# Editing a minibinder against very short patch repair endonuclease

The target is very short patch repair endonuclease from Bacillota.

Target sequence: MADVHSKSTRQKNMRAIKSKDTSIENQVSKELWRRGYRFRKNVQSLFGSPDIAIKKYKIVIFLDSCFWHGCELHANMPKNNQEFWFHKLKRNKERDEEVNNHYLNNGWHLLRVWEHDIRKNLTLTVNSIVEFIEEAKKREEIKSYIKIKQ

Starting binder: NPKIERLERYRDLLRKAYNAEEGDPEWDDRGFMTLVNTAVFFKMNGFGDYEKEIDEILKKLGKTDDPKERKALFKKGYEVAEEVLKILRKQ

This is the structural model for those sequences.
């Protein structure tokens, strides 16, 4: 009896988590689009599958969920099987650092945004993303200007 | 120095975790996650021996539910972070 109900509840919880993460990504994307930004979403062809990319300006943006990306503020460790979760989260965190190094070493502009910041204040968070995009565009335009004058 | 600032943040979080009330589930989770992040930081920055020390702390945390023992393990992690900070500050 409990096993059947536990399986159903677990499945609902997994679906709710995935749906909420997708909704937050869509809120950010819709607001950026409304402000006139055009970009690719969920770009699996780029290393680490960035949530937002603007290849013209070498921009990648990751929207990191607190559960999967090792948030110290909203840590919620399953009590069962802690050794599995320790290794899983360590591997995820190592992957994030490898992805960060890849883009930074190749001259890309990389931003990681916590899900909890989006939830707290979408407008303020999107303002920060816009500020990042505009700074990256400015730097790439300066590189183009210098190249032409040489 | 971004490396020093990051490790100082982890050190400070571990201090809060070992000073928290025994059995505080929020700080127990934060302490555990901070140790994971500290281990990764050490791996990525050439402190493999110190990473192994943190990995051993994490293994012990996975085997005990005793709040007093768990806090002592967070304190050991704090001490390892302090040791590496001293090394980084001399560079």
């Amino acid at each position: 009896m409990a096993d059947v109900h536990s399986k159903s509840t677990r499945q609902k919880n997994m679906r709710a988590i995935k749906s909420k993460d997708t909704s937050i990504e869509n809120q950010v994307s819709k607001e950026l689009w409304r402000r006139g930004y055009r970009f690719r979403k969920n770009v699996q062809s780029l290393f680490g599958s960035p949530d937002i990319a603007i290849k013209k300006y070498k921009i990648v943006i990751f929207l990191d969920s607190c559960f999967w990306h090792g948030c110290e503020l909203h840590a919620n460790m399953p009590k069962n099987n802690q050794e599995f979760w320790f290794h899983k989260l360590k591997r995820n965190k190592e992957r994030d650092e490898e992805v960060n190094n890849h883009y930074l070493n190749n001259g890309w502009h990389l931003l990681r945004v916590w899900e909890h910041d989006i939830r707290k204040n979408l407008t303020l968070t999107v303002n920060s993303i816009v500020e990042f995009i505009e700074e990256a565009k400015k730097r790439e335009e300066i590189k183009s200007y210098i190249k032409i004058k040489q | 120095n971004p490396k020093i600032e990051r490790l100082e943040r982890y050190r400070d979080l571990l201090r809060k975790a070992y000073n928290a009330e025994e059995g505080d589930p929020e700080w127990d989770d934060r302490g555990f996650m901070t140790l994971v992040n500290t281990a990764v930081f050490f791996k990525m920055n050439g402190f493999g021996d110190y990473e192994k020390e943190i990995d051993e702390i994490l293994k012990k945390l996975g085997k005990t539910d005793d709040p007093k023992e768990r806090k002592a393990l967070f304190k050991k992690g704090y001490e390892v972070a302090e040791e590496v900070l001293k090394i980084l500050r001399k560079q």

However plausible they look, all structures and binding effects here are computed, not measured.

## Trial 1: K43Y

Q: Will the target be bound less tightly after K43Y, in binder helix 2?

A: Yes, far less tightly, the prediction says. In the starting design, our first parent, K43 lies against target E94 and forms a salt bridge with it. Tyrosine removes the positive charge, a likely cause, though the variant yields no reliable bound structure to check.

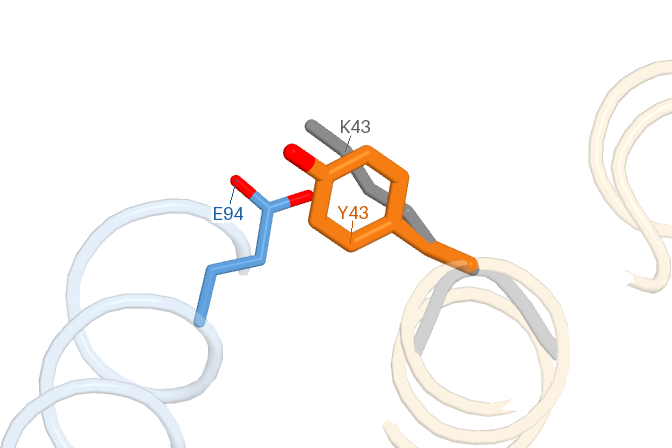
K43Y beside target E94, with the old side chain gray, the new one orange and target residues blue. Each close-up shows one of several predicted models, with close polar atoms joined by dashes; the text follows the consensus of the predictions, so the two can differ.

## Trial 2: V36D

Q: Does V36D, also in helix 2, leave the target held more firmly than the parent does?

A: No, the predicted hold is far weaker. V36 rests against target L89 and K90. The variant cannot be placed with confidence, but burying a charge beside leucine probably costs more than the nearby lysine could repay.

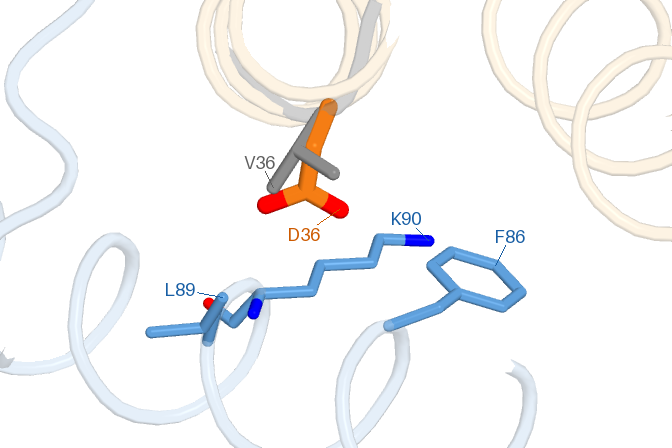
V36D laid onto the parent's pose, with target F86, L89 and K90.

## Trial 3: G62Y

Q: How does G62Y, in helix 3, affect the thermodynamic favourability of binding?

A: It goes up greatly in the prediction. With no side chain, G62 only grazes target Q82, whereas tyrosine lies against target Q82, E83 and F86. The ring probably covers surface that glycine leaves open, outweighing a lost contact between binder V36 and target L89. This variant becomes the parent.

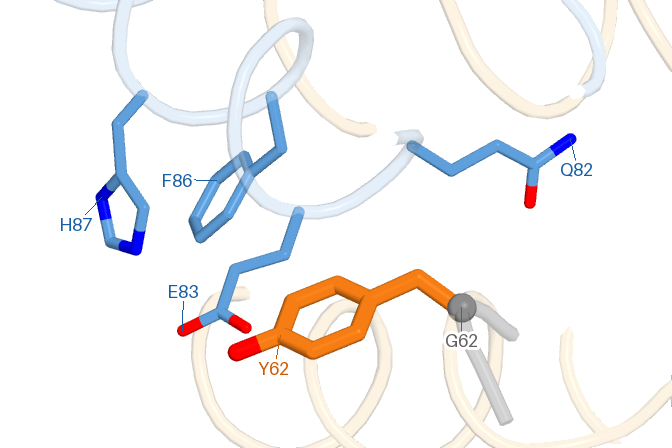
G62Y with target Q82, E83, F86 and H87.

## Trial 4: M33L

Q: Will M33L, in helix 2, loosen the binder's grip?

A: Yes, binding is predicted to weaken. Both side chains meet target G70 and A75, but leucine trades target L89 for C71. Binder V36 regains L89, apparently without making up the difference. Methionine's longer, flexible chain may better span the gap between the target's loop and helix, and it stays.

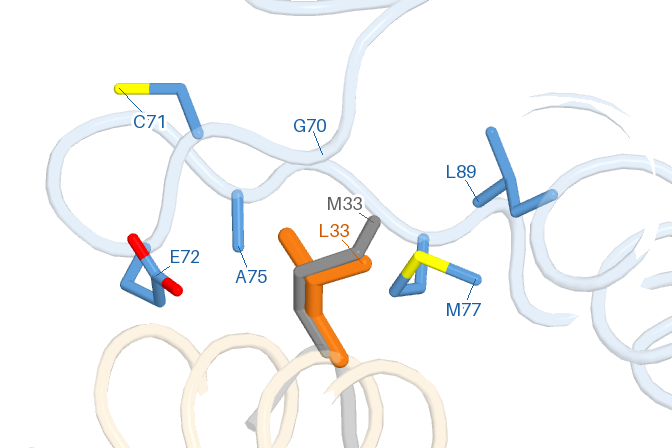
M33L with target G70, C71, E72, A75, M77 and L89.

## Trial 5: D55S

Q: I'm curious: is the target held more firmly with D55S, in helix 3?

A: No, far less firmly, as modelled. D55 forms a salt bridge with target K90, while the short, neutral serine merely brushes target F86. That lysine also ends up near binder K43, so an attraction seems to give way to a repulsion. The parent keeps D55.

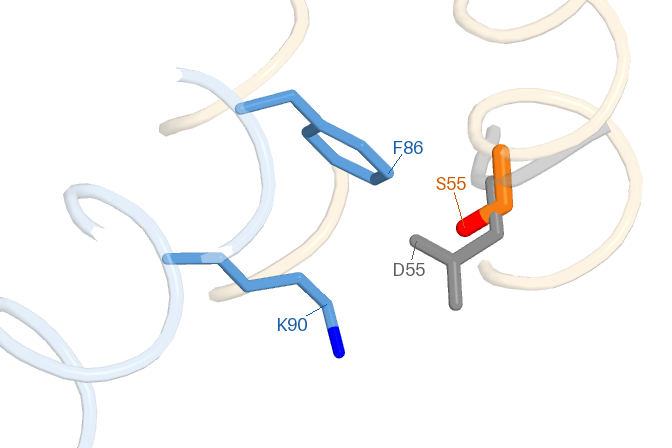
D55S with target F86 and K90.

## Trial 6: R30W

Q: What does R30W, in helix 2, do to the favourability of binding?

A: Computed favourability drops sharply. Tryptophan keeps arginine's contact with target L73 but loses its hydrogen bond to the target backbone at E72. Next door, binder D29 loses contact with target N76 and a hydrogen bond to the backbone of target M77. The bulky ring may unsettle the fit along this loop, so R30 stays.

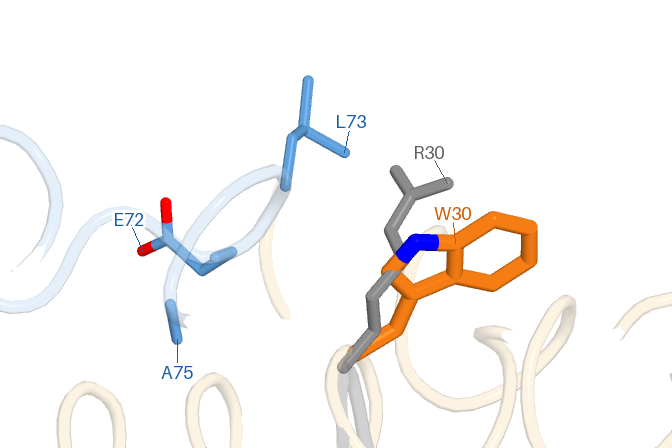
R30W with target E72, L73 and A75.

## Trial 7: N37R

Q: Will the target be bound less tightly after N37R, in helix 2?

A: Yes, predicted binding is far weaker. N37 hydrogen-bonds to target E72 and the backbone of target G70, and leans on target K93. Arginine might look like a partner for that glutamate, but no dependable complex emerges. It is probably too long for a space that suits a compact amide.

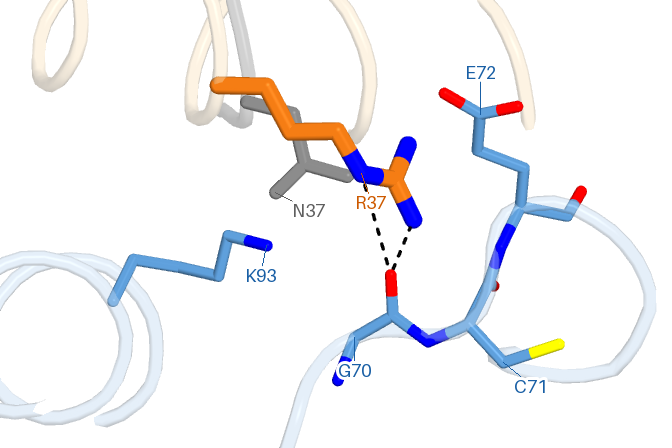
N37R with target G70, C71, E72 and K93.

## Trial 8: L58A

Q: Does L58A, in helix 3, give a firmer hold than the parent's?

A: No, the modelled hold is about as firm. Alanine still touches target F86. Binder V36 gains target F86 and L89, and binder A39 gains target K90, while binder N37 loses its hydrogen bond to target E72. These shifts may offset the smaller side chain. The parent retains L58.

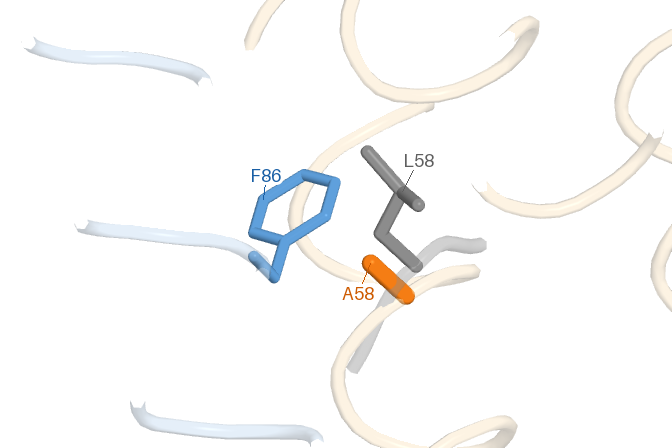
L58A with target F86.

## Trial 9: K43H

Q: How is the favourability of binding affected by K43H, in helix 2?

A: It falls steeply in the prediction. As with tyrosine, there is no trustworthy bound structure. Histidine is shorter than lysine and mostly uncharged at neutral pH, so both results suggest that the salt bridge to target E94 matters. K43 remains.

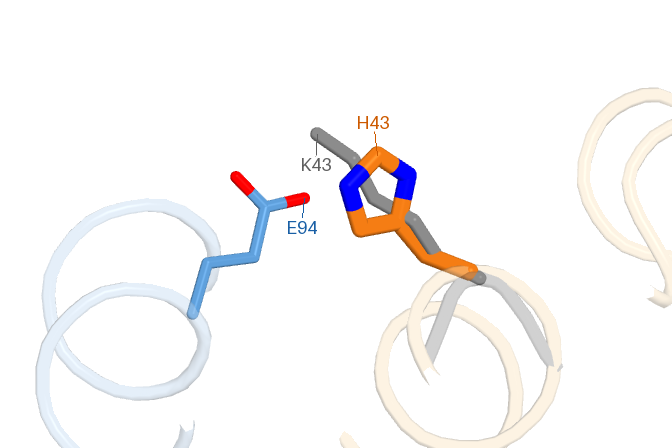
K43H with target E94.

## Trial 10: Y10H

Q: Will binding be looser after Y10H, in helix 1?

A: Yes, it is expected to be looser. Y10 hardly reaches target E72, whereas histidine hydrogen-bonds to it. Meanwhile, binder R30 moves its hydrogen bond along the target backbone from E72 to L73, and binder R70 comes near the similarly charged target K79. That repulsion may contribute, but the contacts offer no clear explanation. Y10 stays.

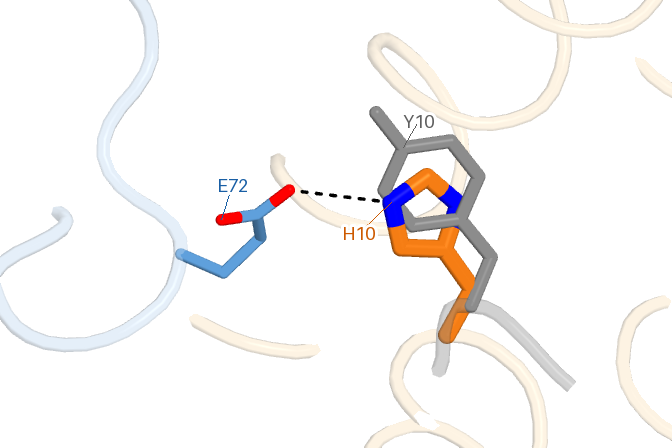
Y10H with target E72.

## Trial 11: F32M

Q: I wonder, does F32M in helix 2 secure the target more firmly?

A: No, the computed grip is much weaker. F32 touches target M77, Q82 and F86, and methionine keeps only F86. Binder D29 also loses packing against target N76 and M77, and binder N37 loses its hydrogen bond to target G70. The broad, rigid ring may help seat its neighbours, and the parent keeps it.

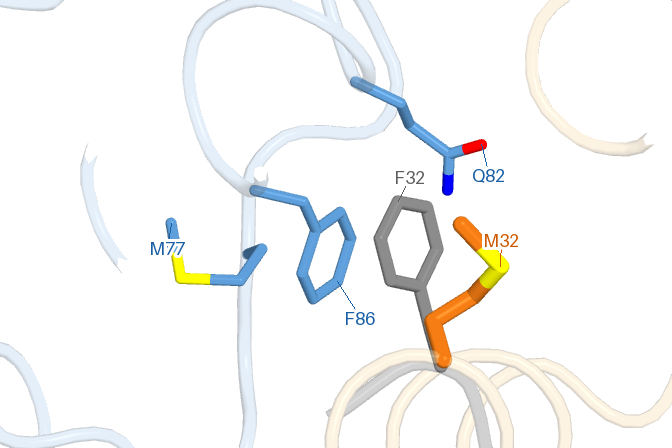
F32M with target M77, Q82 and F86.

## Trial 12: M44K

Q: How does the favourability of binding respond to M44K, in helix 2?

A: It is predicted to go far down. M44 lies against target E94 and E97. Lysine forms a salt bridge with E97 but leaves E94, and binder R6 loses its own bridge to E97. Binder L13 and D29 also lose contacts with target E72 and A75, respectively. The edit seems to swap one bridge for another while sacrificing packing, and is dropped.

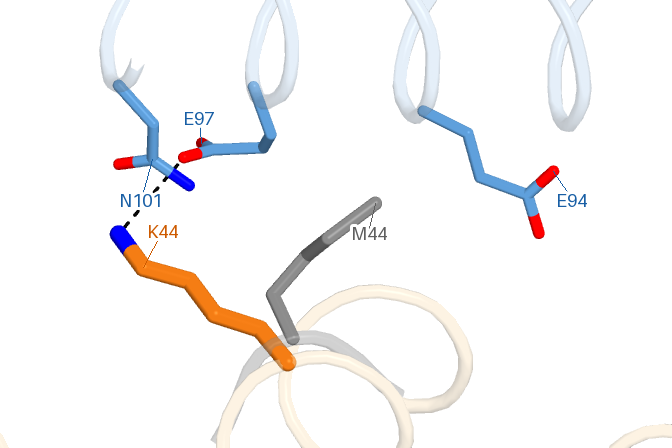
M44K with target E94, E97 and N101.

## Trial 13: R30Y

Q: Will the target be bound less tightly after R30Y, in helix 2?

A: Yes, far less tightly in the model. Tyrosine touches target E72 and L73, and hydrogen-bonds to the backbone of L73 instead of E72. Binder D29, however, loses target A75 and N76 and its hydrogen bond to target M77. Both rings tried here disturb D29, which may be their shared cost. R30 stays.

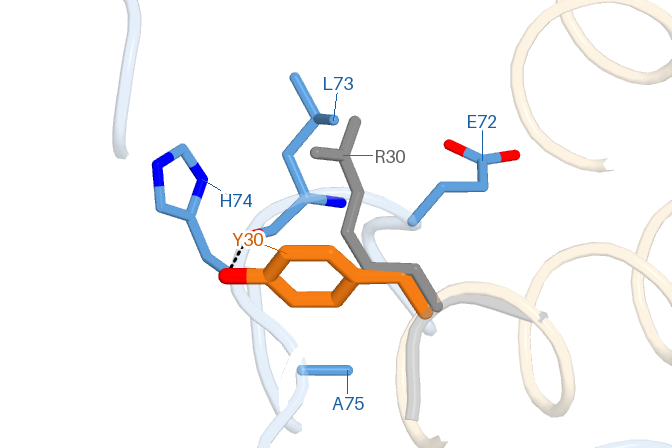
R30Y with target E72, L73, H74 and A75.

## Trial 14: F32L

Q: Would you expect F32L, in helix 2, to hold the target more firmly than the parent?

A: No, the predicted hold is weaker. Leucine keeps target M77 and F86 but misses Q82. Binder R70 loses its hydrogen bond to that glutamine, and binder M33 loses target L89. Leucine preserves more of the ring's contacts than methionine does, perhaps explaining its smaller penalty. F32 remains.

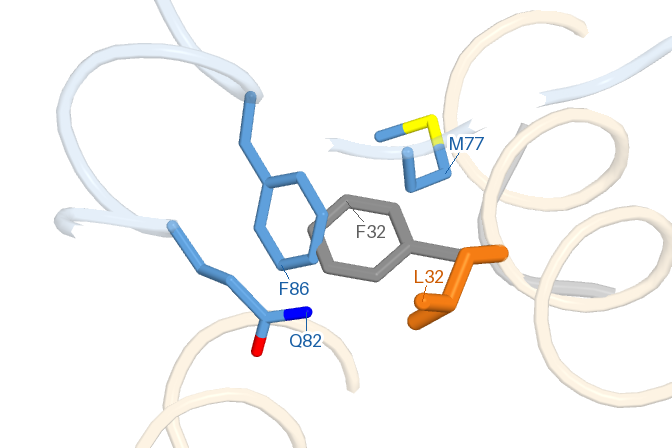
F32L with target M77, Q82 and F86.

## Trial 15: M44F

Q: How is the thermodynamic favourability of binding affected by M44F, in helix 2?

A: It goes up, by prediction. Phenylalanine keeps methionine's contacts with target E94 and E97 and adds E98. Glutamates have nonpolar carbons beneath their charged tips, and a broad ring plausibly covers these better than methionine or lysine can. The edit is carried forward.

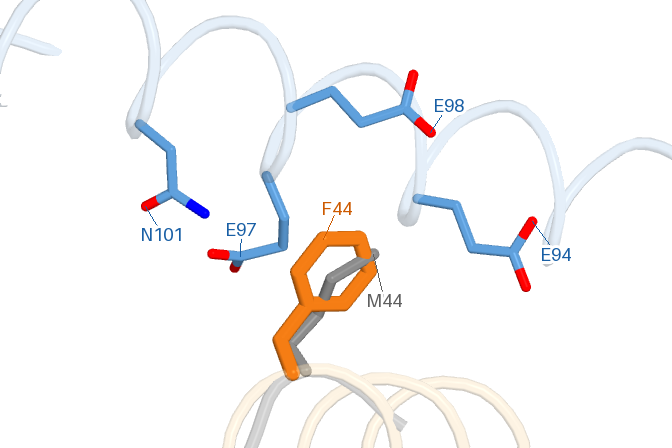
M44F with target E94, E97, E98 and N101.

## The resulting design

The best design combines G62Y and M44F, and is predicted to bind far better than the start, with a confidently modelled interface.

Final binder: NPKIERLERYRDLLRKAYNAEEGDPEWDDRGFMTLVNTAVFFKFNGFGDYEKEIDEILKKLYKTDDPKERKALFKKGYEVAEEVLKILRKQ

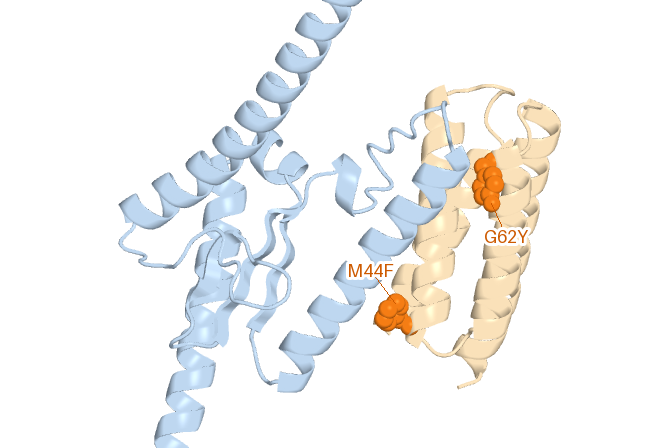
The whole final complex, with the target pale blue, the binder pale orange and the G62Y and M44F side chains as orange spheres.

## What this target wants from a binder

The predictions favour an interface carried by binder helix 2 and supported by helix 3. Aromatic rings do best at binder positions 32 and 62, around target Q82 and F86, and at 44, across target E94, E97 and E98. Between them, flexible M33 and small, nonpolar V36 are preferred to the replacements tried, while position 58 tolerates alanine.

They also favour keeping the binder's polar anchors: positive K43 opposite target E94, negative D55 opposite target K90, and D29, R30 and compact N37 along the backbone of the target loop from G70 to M77.

On the binder, the predictions argue against rings at 30 or 43, histidine at 10, aspartate at 36, arginine at 37 and lysine at 44. A new hydrogen bond or salt bridge can accompany weaker predicted binding, so check what the neighbouring residues lose when it forms.